# Substitutions in a nanobody against a HicB-like antitoxin

The target was a bacterial protein containing a HicB-like antitoxin domain.

Target sequence: MAKQRKLHVLEYELAVKVNKDPSGGFVAKSLVWKDCYAQGDTIDEVTNEIASVAASLIELYKEEGLTIPLKEKKTSKAIFRIPVYTS

Starting nanobody (numbered sequentially, not by an antibody scheme): QVQLVESGGALVQPGGSLRLSCAASGFTSSRSMDRWYRQAPGKEREWVAGITSPSGYTSYEDSVKGRFTISRDDARNTVYLQMNSLKPEDTAVYYCAKLVLRRGSGAYLYWGQGTQVTVSS

All structures and binding outcomes here were computed predictions, and none was measured in an assay.

## I51W+G56N

According to the prediction, I51W+G56N made the binder no better or worse at holding the target. In CDR2, I51 only grazed target Y37, as did tryptophan, and neither residue at position 56 made a lasting contact. The extra bulk apparently found little to engage, and the starting design remained the baseline.

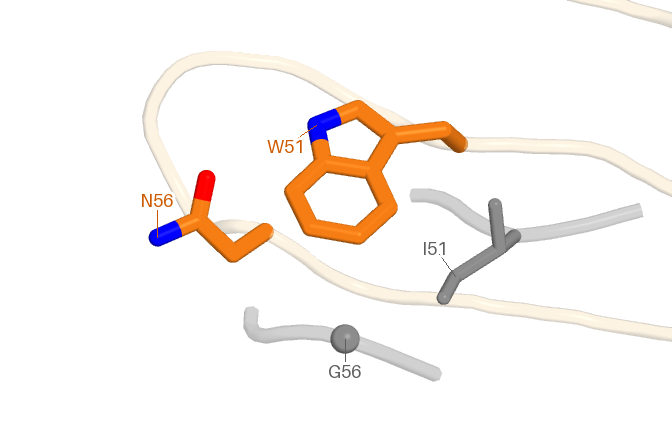
I51W+G56N, with no target residue near enough to draw; close-ups show old side chains in gray, new ones in orange and target residues in blue. Only one of the repeated predictions is pictured each time, with dashes for its possible hydrogen bonds; the description keeps to bonds found in a majority of the models.

## L109N

With L109N, the binder was predicted to bind more strongly. This CDR3 leucine had rested against L60 on a target helix, which asparagine hardly reached. Binder S59 gained packing against target Y37, while binder R35 lost its hydrogen bond to that tyrosine. These contacts did not clearly explain the gain, but L109N entered the baseline.

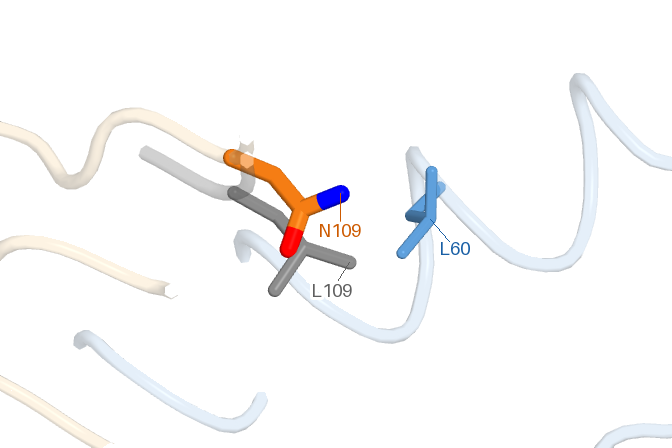
L109N beside target L60.

## S59Y

Taken on its own, S59Y appeared to disfavor predicted binding strongly. The small CDR2 serine had sat against Y37 on a target strand, and the mutant could not be placed reliably. A second aromatic ring may not have fitted there, and serine stayed.

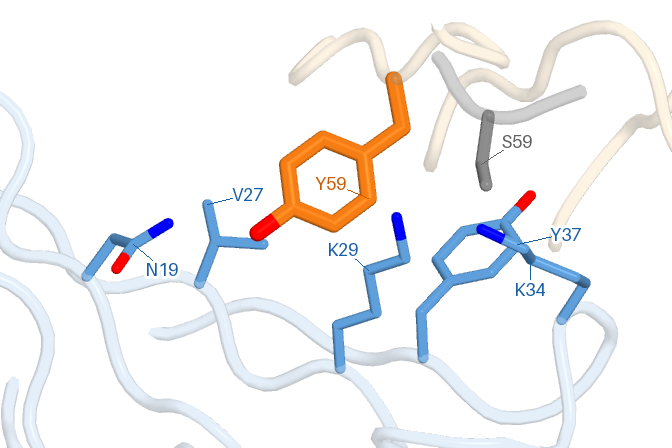
S59Y with target V27, K29, K34 and Y37.

## Y57S+A107V

Here Y57S+A107V sharply lowered predicted binding, leaving no dependable pose. Binder Y57 in CDR2 had covered target V27 and Y37 and hydrogen-bonded to target K29, whereas A107 in CDR3 only brushed target S56. Losing the ring was a plausible cause, but the pair could not separate the two effects. Neither substitution was kept.

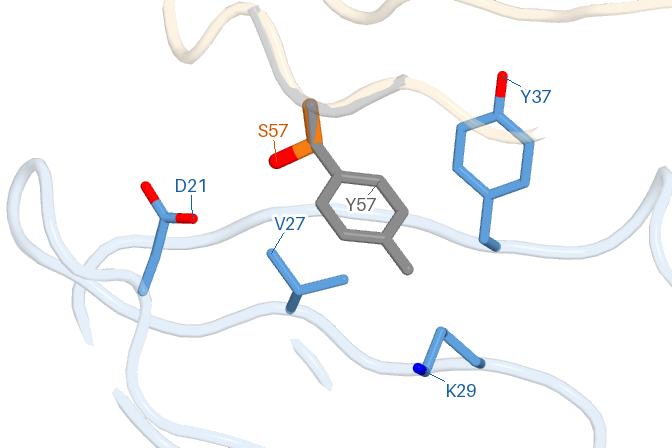
Y57S laid onto the baseline pose, with target D21, V27, K29 and Y37.

## Y57T

With Y57T in place, modelled binding fell steeply, and no convincing complex formed. Threonine retained a hydroxyl but was probably too short to cover target V27 and Y37 or reach K29. Replacing this tyrosine was therefore enough to do the damage, and the baseline kept it.

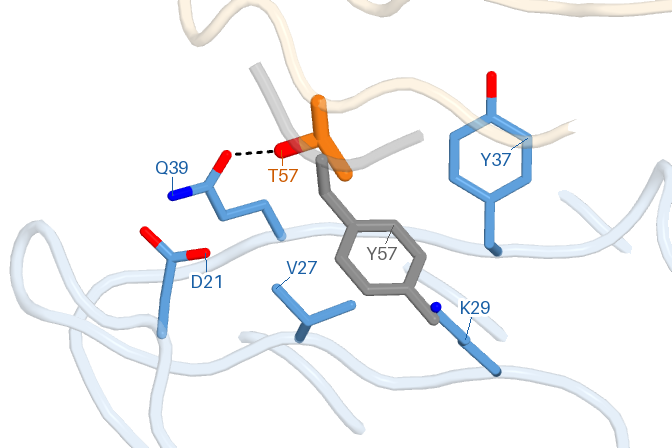
Y57T with target V27, K29, Y37 and Q39.

## G50E

The prediction was that G50E made the binder far worse at holding the target. The backbone of G50 in CDR2 had hydrogen-bonded to target Y37, and the mutant had no trustworthy pose. Glutamate likely crowded this close approach, possibly also repelling target D35. It was dropped.

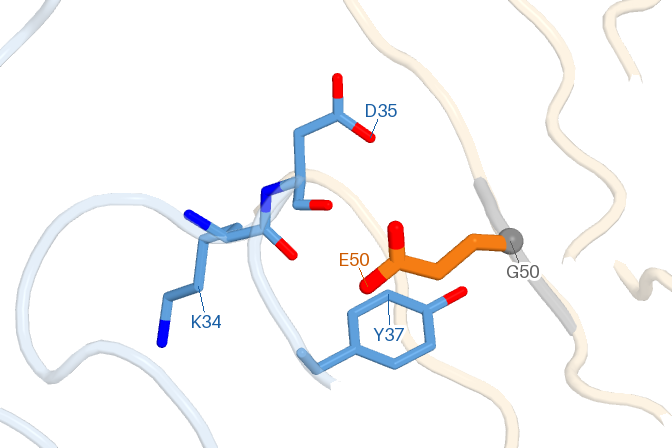
G50E laid onto the baseline pose, with target K34, D35 and Y37.

## G50L

The G50L mutant was expected to bind far less strongly. It too lacked a reliable placement and was discarded. Since leucine is uncharged, the result pointed to a shortage of room beside target Y37 more than to repulsion.

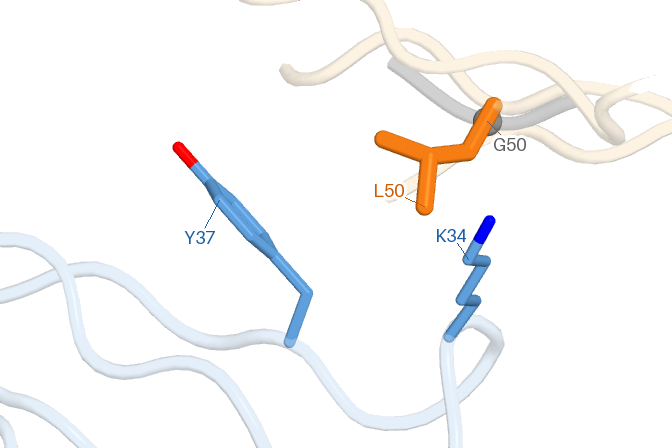
G50L with target K34 and Y37.

## P54R

By itself, P54R appeared to favor binding in the model. The CDR2 proline had made only glancing contact with target Q39. Arginine lay against that residue and formed a salt bridge with target D41, so its reach and positive charge probably suited this acidic patch.

Elsewhere, binder S55 traded packing for a backbone hydrogen bond to target Q39, binder W111 gained a hydrogen bond to target E64, and binder L99 lost its packing against target V53. P54R was carried forward.

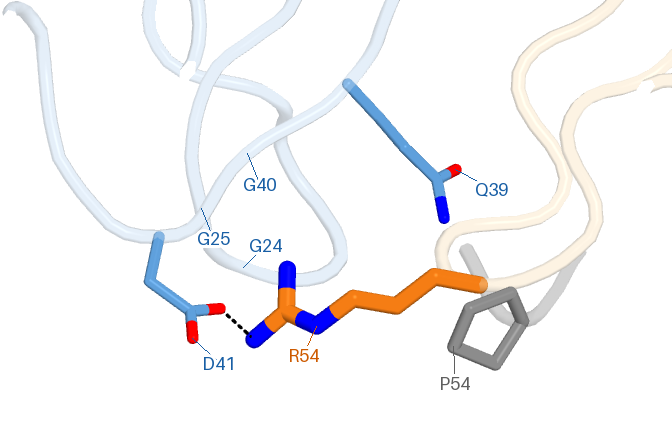
P54R with target Q39, G40 and D41.

## M33Q+R102E

Here M33Q+R102E raised computed binding. M33 in CDR1 had pressed against target Y37 and V53, which glutamine only skimmed. Position 102 in CDR3 had no consistent contact before or after.

The new packing arose elsewhere: binder R35 met target Y37, and the binder's own framework Y37 met target L60 and Y61, while binder T52, S55 and W111 each lost a contact. The nanobody may have settled better against the helix, though this mutant alone could not assign credit. Both substitutions joined the baseline.

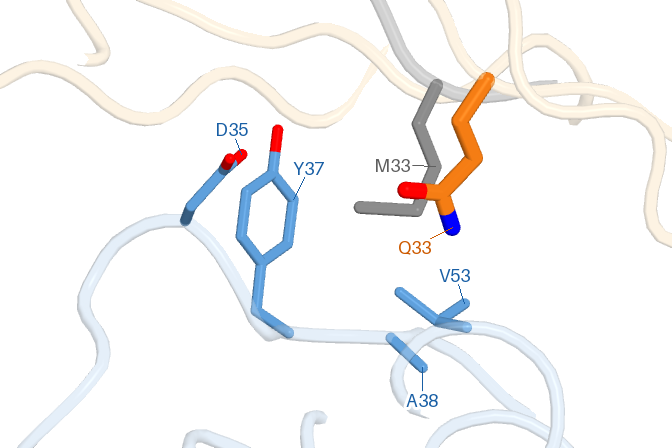
M33Q with target D35, Y37, A38 and V53.

## S55R

With S55R in place, predicted binding stayed about level. The CDR2 serine had hydrogen-bonded to target Q39. Arginine bonded to it through the backbone, lay against it and added a salt bridge to target D41. However, binder R45 lost packing with target E64, as did binder A97 and L99 with target L60. The gains and losses may have cancelled, and the baseline was unchanged.

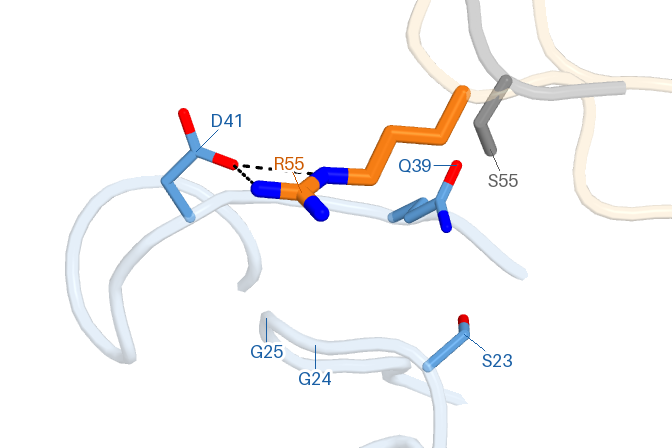
S55R with target S23, Q39 and D41.

## G50N

According to the prediction, G50N left the binder much worse at holding the target. Asparagine hydrogen-bonded to the backbone of target K34 and leaned on target Y37, but glycine's backbone bond to that tyrosine disappeared. Binder Y37 also came away from target L60 and Y61. Even a modest neutral side chain seemed to displace the wider interface, so glycine stayed.

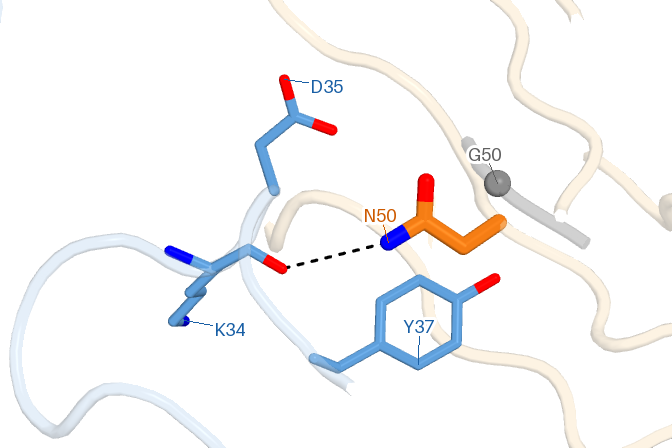
G50N with target K34, D35 and Y37.

## G50D

Carrying G50D, the binder was predicted to bind far more weakly, with no credible pose, and the mutant was dropped. Aspartate may have repelled target D35, but crowding was the simplest explanation covering all four replacements of this glycine.

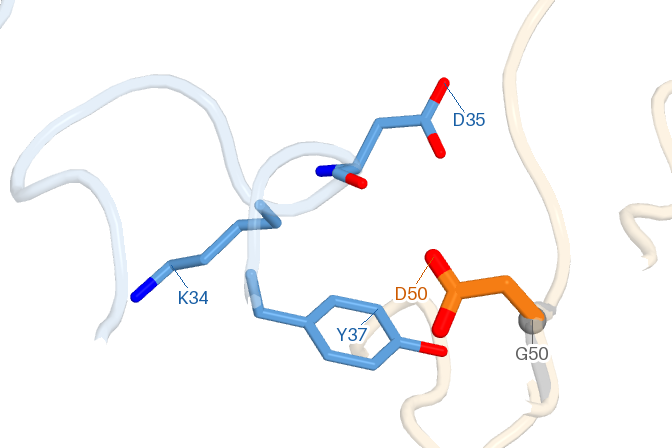
G50D laid onto the baseline pose, with target K34, D35 and Y37.

## R35Y+N109Y

Taken together, R35Y+N109Y appeared to disfavor modelled binding heavily. In CDR1, tyrosine kept R35's hydrogen bond to the backbone of target D35 but could not replace the salt bridge to its side chain. In CDR3, N109 had by now formed a hydrogen bond to the backbone of target S56. Tyrosine exchanged that for packing along target E59, L60 and E63 and a hydrogen bond to E63.

Binder Y37 also lost packing with target D35 and L60. Either substitution could have been responsible, and neither was kept.

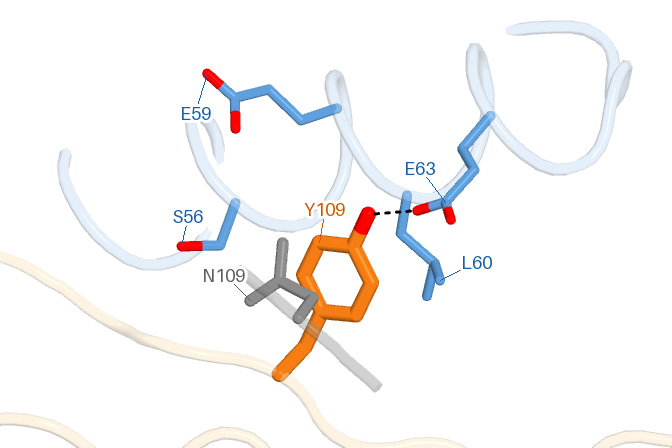
N109Y with target S56, E59, L60 and E63.

## Q33M

Here Q33M lowered predicted binding greatly. Restoring methionine recovered its packing against target Y37 and V53, and binder T52 and Y57 gained contacts too. Yet binder R35 lost its hydrogen bond to the backbone of target D35 and its packing with target Y37, while binder Y37 left target L60.

Because binder E102 remained, this reversal isolated glutamine's value in the baseline. Its lighter touch probably let neighboring residues sit better, and Q33 stayed.

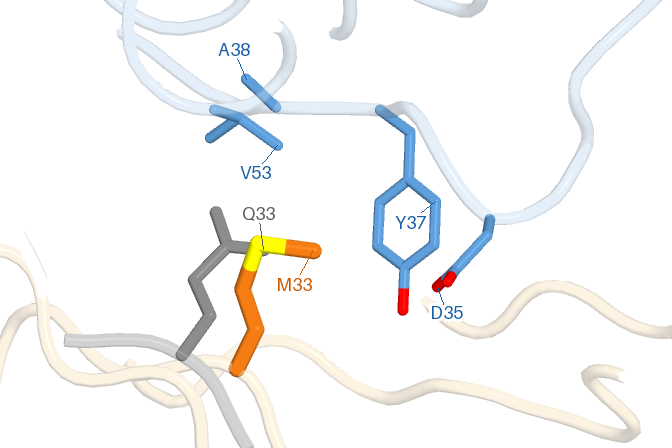
Q33M with target D35, Y37, A38 and V53.

## L99F+N109D

With L99F+N109D in place, computed binding fell a long way. In CDR3, L99 had spanned target L57 and L60, whereas phenylalanine held only L57. Aspartate lost N109's hydrogen bond to the backbone of target S56 and scarcely met L60. The ring may have fitted the helix poorly, and a charged aspartate side chain cannot donate a hydrogen bond as asparagine can. Their separate effects were unresolved, and both were dropped.

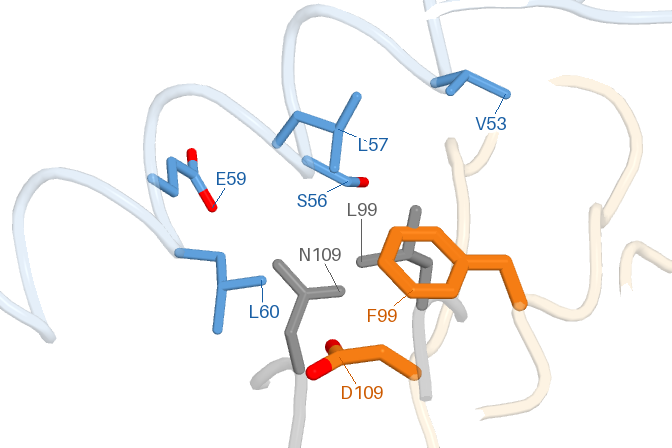
L99F+N109D with target V53, S56, L57, E59 and L60.

## Y57F+R103N

In the prediction, Y57F+R103N made the binder worse at holding the target. Phenylalanine still covered target V27 and Y37, but touched K29 in place of Q39. In CDR3, asparagine gave up R103's salt bridge to target E59 and found no stable partner. Retaining the ring may explain why the loss was milder than with Y57T, although the missing hydroxyl and missing charge could not be judged separately. The baseline stood.

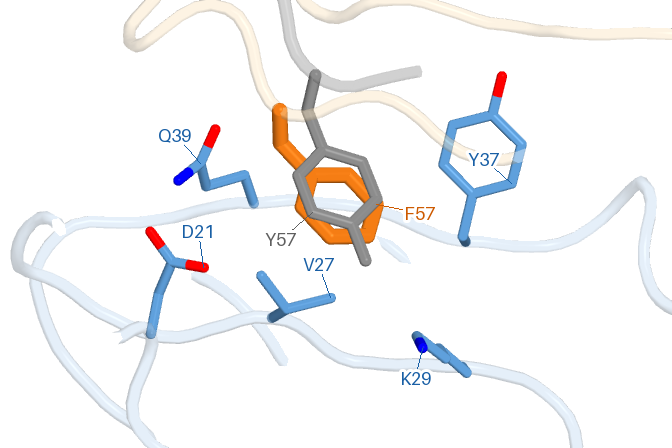
Y57F with target V27, K29, Y37 and Q39.

## The final design and what the target wanted

The best design was M33Q+P54R+R102E+N109 in place of the original leucine (L109N). It was predicted to bind far better than the start, with moderate confidence in its interface.

Final sequence: QVQLVESGGALVQPGGSLRLSCAASGFTSSRSQDRWYRQAPGKEREWVAGITSRSGYTSYEDSVKGRFTISRDDARNTVYLQMNSLKPEDTAVYYCAKLVLERGSGAYNYWGQGTQVTVSS

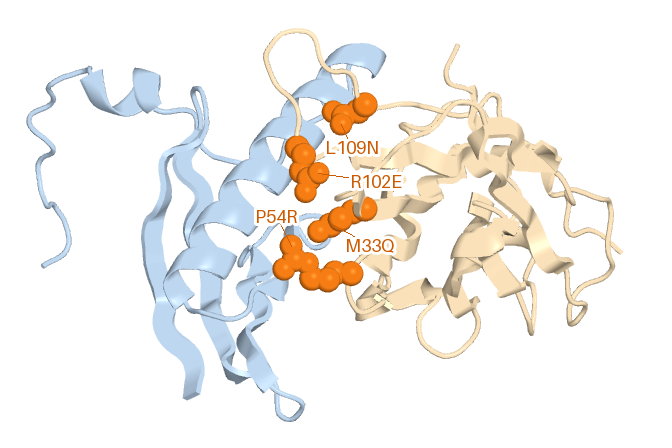
The final complex, with the target in pale blue, the binder in pale orange and the substituted side chains as orange spheres.

Around target Y37, the predictions favored a close fit: glycine at binder position 50, a small serine at 59, an aromatic ring at 57, and glutamine over methionine at 33. Along the target helix bearing L60, they favored the combination of L99 and a neutral, hydrogen-bonding N109, supported by framework Y37 and W111. Framework W47 and E44 held the target loops around D35 and T67, respectively.

The favored design also matched acidic target residues with arginines. Binder R31, R35, R45 and R103 paired with target E49, D35, E64 and E59, respectively, and R54 ended up paired with target E45 instead of D41.

The predictions argued against adding a side chain at binder position 50, a ring at 59 or a short residue at 57. Removing R35 or R103 looked risky too, though each was tested only in a pair. Extra local contacts were a poor guide, since several mutants gained them while loosening the hold on target L60, with no predicted benefit.